User: The target is a GIY-YIG nuclease family protein from unclassified Nitrospira.

Target sequence: MKTQIEIVNITWEGPLSPDGVEKHTSSGVYQYYGDHHVYGSDVLLYIGQATNLAERISGHRFDKWCDRNIQIYFGPVEQDMLDRVEKLLICASAPARNGQHVKEPLDETLDESLLNLLILNWGAYRGLLPEVSGYWFTDHLYKL

Starting antibody Fv, with heavy (HC) and light (LC) chains each numbered sequentially: VH: QVQLQQSRAELARPGASVKMSCKASGYDFTGFPMQWVKQRPGQALEWIGYIYPKLGLIKNNQKFKDKATLTADKSSSTAYMQLSSLTSDDSAVYYCARLQPEEEYWGQGTTLTVSS VL: DIVLTQSPAILSVTPGDSVSLSCRASQSVGFSLHWYQQRSHESPRLLITYLDKRQSGIPSRFSGNGSGTDFTLNINSVETEDFGMYFCQQTFKTPYTFGGGTKLEIK

Predicted starting complex, target first:
């Protein structure tokens, strides 16, 4: 029996100022952009999750990466969906600095819970696809 | 220009079913979820759910799971909502609205009256 | 479900007054809070999305602020066209929910 596909809508906001980061106390996912000495300017460097963005950023020193023109974008997501959403976005976009979940994105070790997830990205989603699907992720559309 | 045209007012008996429509024009119907919202007279709005027409995928408010059935016809750019097992509590205005967080468009509403 | 509580239920004012409408959420909704206006016999009209982003065509006398669980819609110098119902909505977690509304009426 097929599990029903679950839809998650993410409306991205950014680039965030330092004050804007301090005000984001809800759970969600974030995108980190900057200049990379190998991959060029304004590159998607990292995707992560936070139960509270302000606490996550204050306890993590992103400025230690040798990157310039850093910009952060935030997408609110309820806490129960954080792990699945983060994993799918990382697999689909392959950010330059994510070590975890960056594998052959074509079909190896893809979690069954990701196969039944559809993300619709709205707002300032930058380098993400407007529609990201675990179902489509294993499809030929992503294997081109 | 985006336009959502809803079907005419409905009068129905308790226990019956009705199917109302929301015809979209002025944009790519399949690219945006279509929401449905209920409003009883003098009451707050209640979110029923939405359908993503591209894939026929539905997200429901659990309160309406057995009451409202959402469908879409891509060829006519029309979303449908069927209400079943009608009671007087179903008497309300029903709106369709295109889900786009930065710019929403609403239909004019369809009034449903359930009486014996 | 996330409950949105609006206060006051009724706000009677004279044109030219400035007012603030309150919306409180039962849990944090971050910035995923929106404000709607509904005039008598009309569809709801989105005024402000994501806390403070005014929609195209909405007069600058409307503004929103707040965070987490406590939110405010401000109307500076109310005009006669502003009377009607105002609802807040959260879209942080499904089911999406609306507040009970504040009726803005002429004194």
């Amino acid at each position: 029996m097929k599990t029903q596909i679950e839809i998650v809508n993410i409306t991205w906001e950014g680039p965030l100022s330092p004050d804007g980061v301090e005000k984001h106390t809800s759970s969600g996912v974030y995108q980190y952009y900057g200049d990379h000495h190998v991959y060029g300017s304004d590159v998607l460097l990292y995707i992560g999750q936070a139960t509270n963005l302000a606490e996550r950023i204050s306890g993590h020193r992103f400025d230690k990466w040798c990157d310039r023109n850093i910009q952060i974008y935030f997408g609110p997501v309820e806490q129960d969906m954080l792990d699945r959403v983060e994993k799918l976005l990382i697999c689909a976009s392959a950010p330059a600095r994510n070590g975890q979940h960056v594998k052959e994105p074509l079909d190896e070790t893809l979690d069954e819970s990701l196969l039944n997830l559809l993300i619709l990205n709205w707002g300032a989603y930058r380098g993400l696809l407007p529609e990201v699907s675990g179902y489509w992720f294993t499809d030929h559309l992503y294997k081109l | 220009q985006v336009q959502l045209q809803q079907s005419r007012a409905e009068l129905a008996r308790p226990g019956a079913s009705v199917k109302m429509s929301c015809k979209a024009s002025g944009y790519d119907f399949t690219g945006f979820p279509m929401q449905w919202v209920k409003q009883r007279p003098g009451q707050a709005l209640e979110w029923i759910g939405y359908i993503y027409p591209k894939l026929g995928l539905i997200k429901n408010n659990q309160k309406f799971k057995d009451k409202a059935t959402l469908t879409a016809d891509k060829s006519s750019s029309t979303a449908y909502m069927q209400l079943s097992s009608l009671t007087s509590d179903d008497s309300a205005v029903y709106y369709c609205a295109r889900l786009q967080p930065e710019e929403e468009y609403w239909g004019q509403g369809t009034t449903l009256t359930v009486s014996s | 479900d996330i409950v949105l509580t609006q206060s006051p239920a009724i706000l009677s004012v004279t044109p030219g007054d400035s007012v603030s409408l309150s919306c409180r959420a039962s849990q944090s909704v971050g910035f995923s809070l929106h404000w709607y206006q509904q005039r008598s016999h009309e569809s709801p009209r989105l005024l402000i999305t994501y806390l403070d982003k005014r929609q195209s065509g909405i007069p600058s006398r409307f503004s929103g602020n707040g965070s987490g669980t406590d939110f405010t819609l401000n109307i500076n110098s109310v005009e006669t066209e502003d009377f009607g119902m105002y609802f807040c909505q959260q879209t942080f977690k499904t089911p999406y929910t609306f507040g009970g509304g504040t009726k803005l009426e002429i004194k």

Expert: None of these binders has been made or tested, so all structures and binding effects are predictions.

User: HC G31 grazes target W122, while HC Y50 rests against target I7 and hydrogen-bonds to N9. How would you describe the impact of HC G31S/Y50D on binding?

Expert: Strongly negative, most likely, with no reliable pose predicted. Aspartate probably cannot replace the tyrosine ring against target I7 or reach N9, though the serine may contribute. The starting design remains the parent sequence.

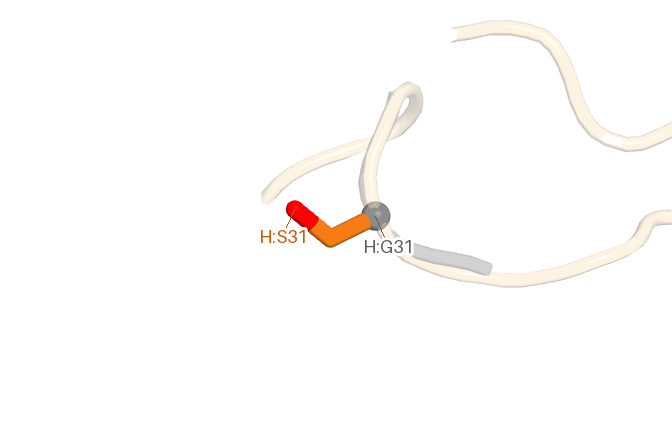
HC G31S overlaid on the parent pose, with old side chains gray, new ones orange and target residues blue, though none is near enough to draw here. In every panel, a dashed line is a polar contact in that particular model; the text goes by what most predictions agree on, which may be fewer bonds.

User: HC L55 skims target L118 and E131, and HC L99 lies against target W122. Would you expect HC L55D/L99F to help this binder engage the target?

Expert: No, it should hinder engagement severely, so the parent sequence stays. No convincing complex emerges. Aspartate may repel target E131, but its effect cannot be separated from the phenylalanine's.

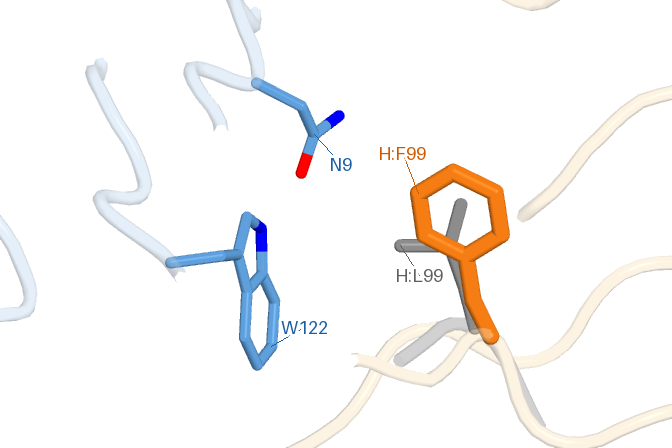
HC L99F overlaid on the parent pose, beside target N9 and W122.

User: HC L99 and Q100 both contact target W122. Could you help me understand the effect of HC L99Y/Q100D on recognition?

Expert: Predicted recognition improves, and this mutant becomes the parent sequence. HC Y99 keeps target W122 and also reaches N9, while HC D100 only brushes the tryptophan. A ring with a polar tip plausibly suits this mixed aromatic and polar patch, although either mutation could supply the gain.

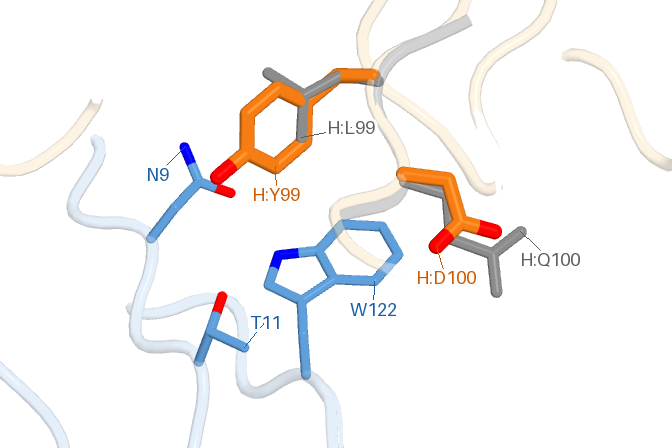
HC L99Y/Q100D with target N9, T11 and W122.

User: HC Y50 meets target I7 and N9, and LC F92 covers target S26, P76, V77 and E78. What impact does HC Y50R with LC F92M have on binding?

Expert: A large negative one, most likely, with no dependable pose. Both mutations replace flat rings with flexible side chains, which may loosen packing at separate sites. The parent sequence is kept.

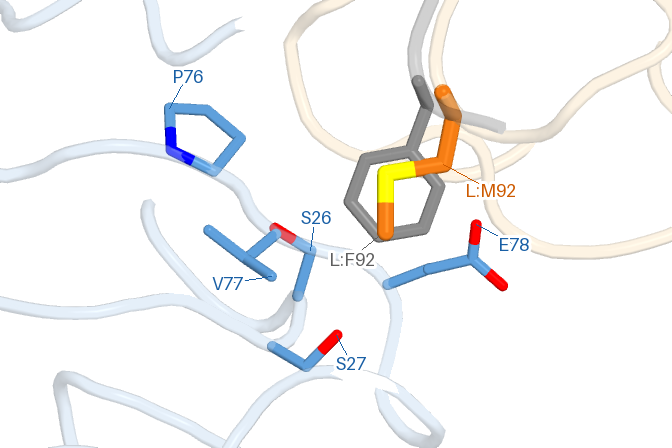
LC F92M overlaid on the parent pose, near target S26, P76, V77 and E78.

User: HC L55 hardly reaches target L118 and E131, while LC F31 sits against target E13, H24, F74 and P76. Should HC L55Y with LC F31T help engagement?

Expert: Yes, it should help, and both mutations join the parent sequence. HC Y55 lies against target L118 and E131, hydrogen-bonding to the glutamate. LC T31 contacts target K23 and H24. Nearby, LC S28 gains a hydrogen bond to target T25, while target K23 gains a salt bridge with LC D52 and contact with framework residue LC S67.

Tyrosine offers a ring for the leucine and a hydroxyl for the carboxylate, and the smaller threonine may let the light chain settle differently. Neither can be credited alone.

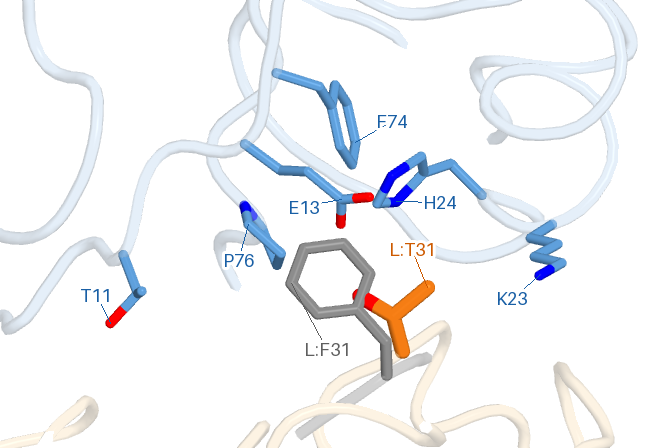
LC F31T with target E13, K23, H24, F74 and P76.

User: HC P33 touches target L120 and W122, and HC E102 grazes target G123. How does HC P33L/E102L affect recognition?

Expert: Predicted recognition looks essentially the same, so the parent sequence stays. HC L33 keeps target L120 but loses W122, and HC L102 picks up target T11. The LC S28 and S67 contacts disappear. Gains and losses may balance.

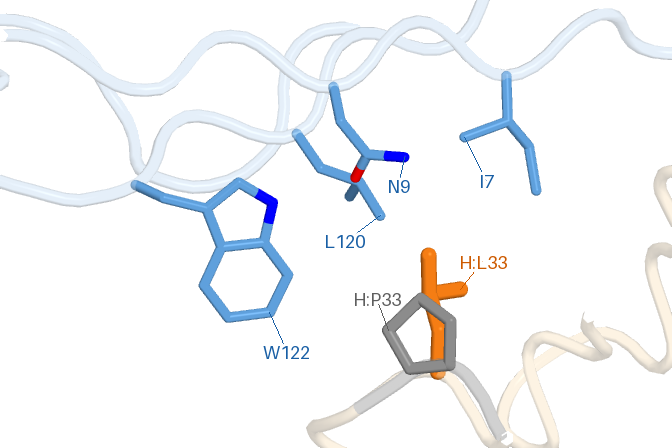
HC P33L with target I7, N9, L120 and W122.

User: HC Y99 spans target N9 and W122, and LC F92 covers the patch around target P76. How would you describe the impact of HC Y99L with LC F92L?

Expert: Very negative, most likely, and neither mutation is kept. The binder has no well-defined placement. Leucine is hydrophobic too, which suggests that ring size or shape matters at one or both positions.

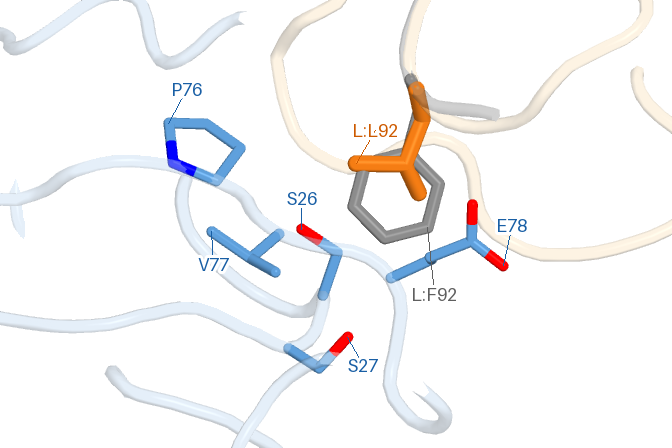
LC F92L overlaid on the parent pose, near target S26, P76, V77 and E78.

User: HC P33 rests on target L120 and W122, while LC T94 skims target E78. Would you expect HC P33L with LC T94S to help?

Expert: No, modelled engagement seems unaffected, and the parent sequence stands. HC L33 again keeps only target L120, and LC S94 stays marginal. HC K59 gains a hydrogen bond to the backbone of target I7. LC K53 meets target E13 but approaches the like-charged target K23, and the LC S28 and S67 contacts vanish. Leucine appears tolerated at HC 33.

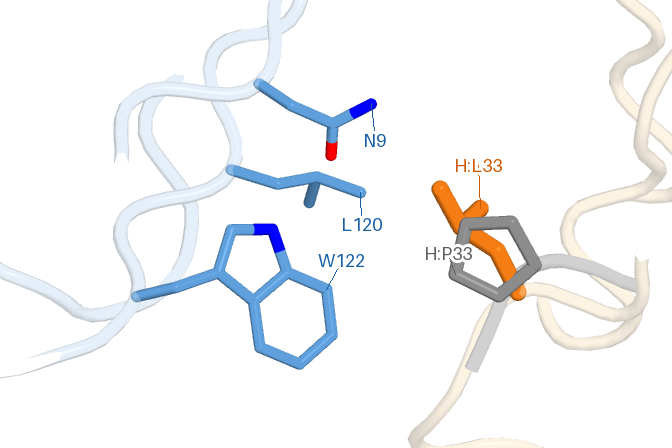
HC P33L with target N9, L120 and W122.

User: LC S32 brushes target P76, and LC T94 brushes target E78. I wonder how LC S32V/T94S affects recognition.

Expert: It is predicted to be about the same, leaving the parent sequence in place. LC V32 fits against target P76, LC S94 remains peripheral, and HC K59 bonds to the backbone of target I7. Losing the LC S28 and S67 contacts may offset these gains.

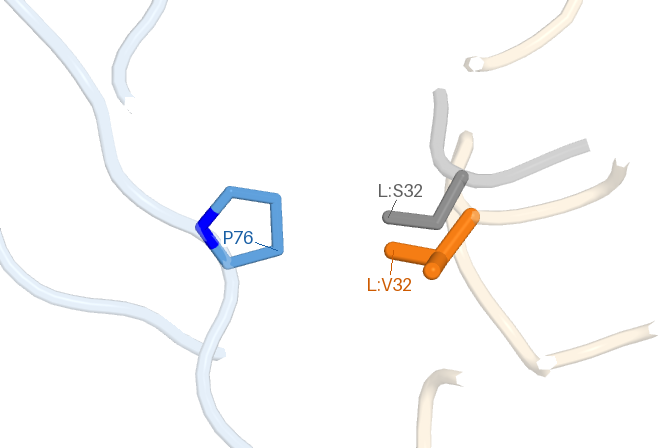
LC S32V with target P76.

User: HC P101 sits against target T11 and W122, with LC S32 just reaching target P76. What is the impact of HC P101M with LC S32G?

Expert: Sharply negative, most likely, with no trustworthy pose. Removing proline and introducing glycine both free the backbone, so either loop might lose its shape. The parent sequence carries on.

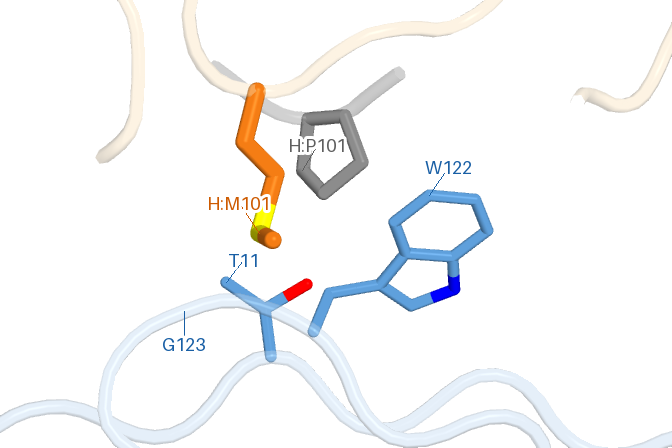
HC P101M overlaid on the parent pose, near target T11, W122 and G123.

User: HC Y52 covers target I7, L118 and L120 and hydrogen-bonds to E131, while HC P101 meets target T11 and W122. Would HC Y52V/P101Y help engagement?

Expert: No, it should hinder it greatly, and the parent sequence is retained. No credible complex is predicted. Valine lacks tyrosine's reach and hydroxyl, and a bulky ring may not fit where the compact proline sits.

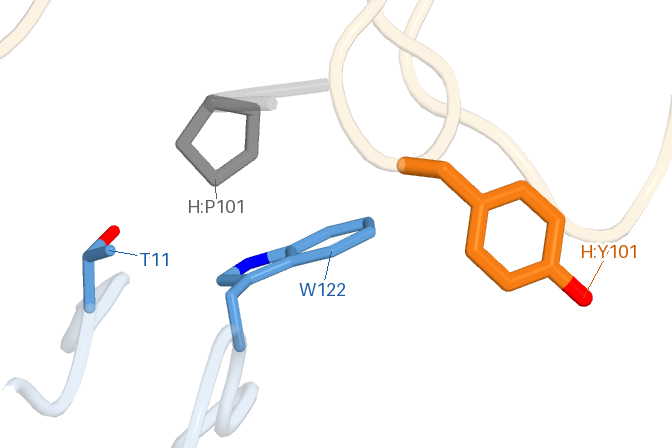
HC P101Y overlaid on the parent pose, beside target T11 and W122.

User: HC Y99 contacts target N9 and W122, and LC G30 lies at the edge of target K23 and S26. What does HC Y99K with LC G30Q do to recognition?

Expert: Predicted recognition suffers badly, with no settled pose, so both are dropped. Lysine gives up aromatic contact with target W122, and glutamine may crowd a spot where glycine needs little room.

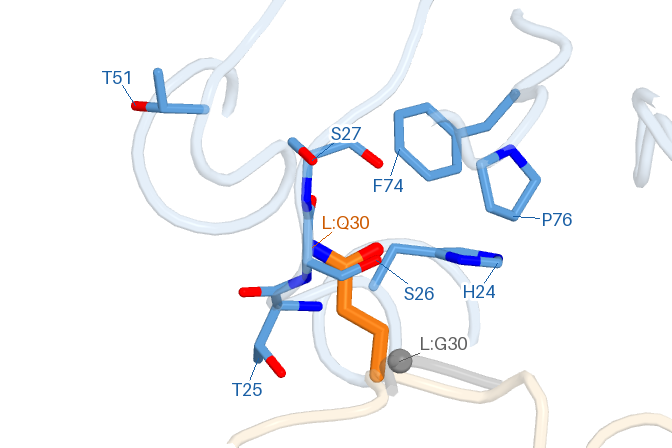
LC G30Q overlaid on the parent pose, near target H24, T25, S26 and P76.

User: HC Y52 links target I7, L118, L120 and E131, whereas HC K59 only grazes target E6 and I7. How would you describe the impact of HC Y52D/K59L?

Expert: Heavily negative, most likely, and the parent sequence holds. With no reliable pose the cause is uncertain, but aspartate would strip away hydrophobic packing and put negative charge near target E131. Losing the lysine could also matter.

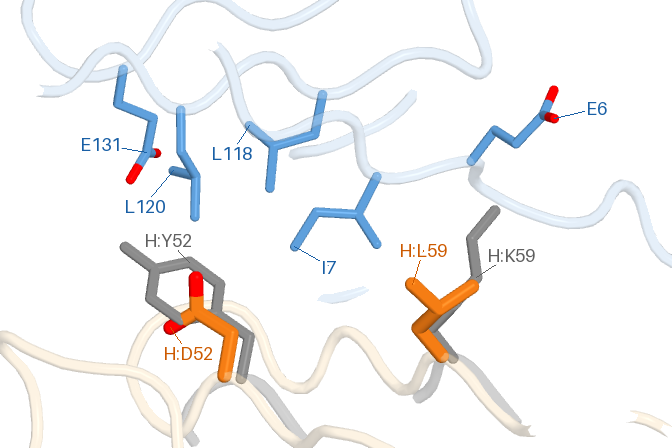
HC Y52D/K59L overlaid on the parent pose, with target E6, I7, L118, L120 and E131.

User: HC P33 touches target L120 and W122, and HC Y55 contacts target L118 and hydrogen-bonds to E131. Do you expect HC P33N/Y55L to help?

Expert: No, it should hinder engagement markedly, so the parent sequence stays. HC N33 hydrogen-bonds to target N9 but leaves L120 and W122, while HC L55 scarcely reaches target L118 and E131. Since leucine is tolerated at HC 33, polarity there may be costly, alongside the lost tyrosine contacts.

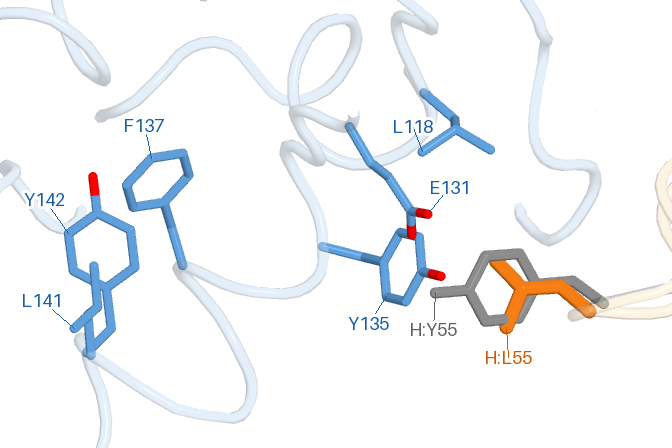
HC Y55L with target L118, E131, Y135, F137, L141 and Y142.

User: LC V29 skims target S26, and LC K93 lies along target E78. Could you explain the effect of LC V29T/K93Y on recognition?

Expert: Predicted recognition suffers, and the parent sequence is unchanged. LC T29 makes no lasting target contact. LC Y93 still meets target E78, which gains a backbone hydrogen bond from LC T94. The LC S28 and S67 contacts go, but neutral mutants lose those too, so contacts alone do not explain the decline. Removing positive charge near target E78 might contribute.

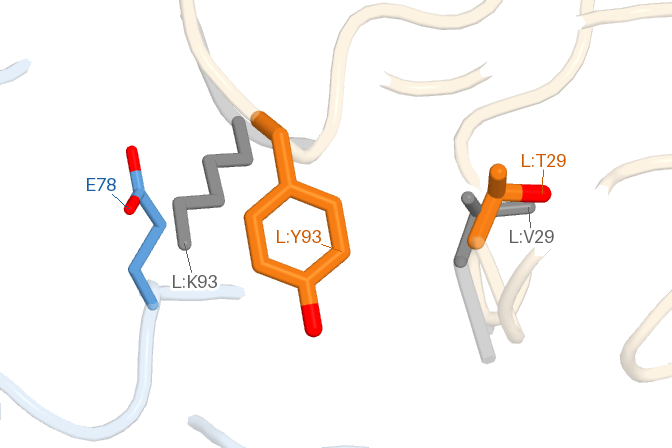
LC V29T/K93Y with target E78.

User: Which design is best overall?

Expert: The one carrying HC L55Y/L99Y/Q100D and LC F31T. It is predicted to bind far better than the start, with a confidently modelled interface.

Its sequence: VH: QVQLQQSRAELARPGASVKMSCKASGYDFTGFPMQWVKQRPGQALEWIGYIYPKYGLIKNNQKFKDKATLTADKSSSTAYMQLSSLTSDDSAVYYCARYDPEEEYWGQGTTLTVSS VL: DIVLTQSPAILSVTPGDSVSLSCRASQSVGTSLHWYQQRSHESPRLLITYLDKRQSGIPSRFSGNGSGTDFTLNINSVETEDFGMYFCQQTFKTPYTFGGGTKLEIK

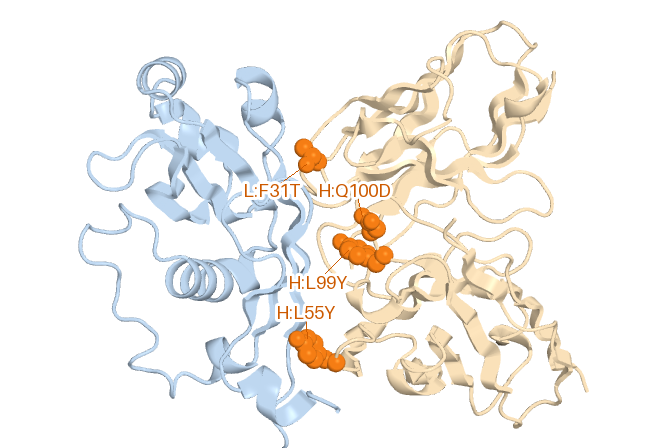
The final complex, with the target pale blue, the binder pale orange and side chains that differ from the start as orange spheres.

User: What does this target want from a binder?

Expert: The predictions favor tyrosines at HC 50, 52, 55 and 99, covering the target's strand residues I7, L118, L120 and W122 and supplying hydrogen bonds to N9 and E131. They also favor proline at HC 101 and a nonpolar residue, proline or leucine, at HC 33.

On the light chain, the preferred design has phenylalanine at LC 92 against target P76, small residues at LC 30 and 31, and lysine at LC 93 beside target E78. Salt bridges pair HC K54 with target E131 and LC D52 with target K23.

The predictions argue against acidic residues near target E131, and against trading the rings at HC 50, 52, 55 and 99 or LC 92 for aliphatic or charged side chains. Because the mutations come in pairs, each single-position preference remains an inference.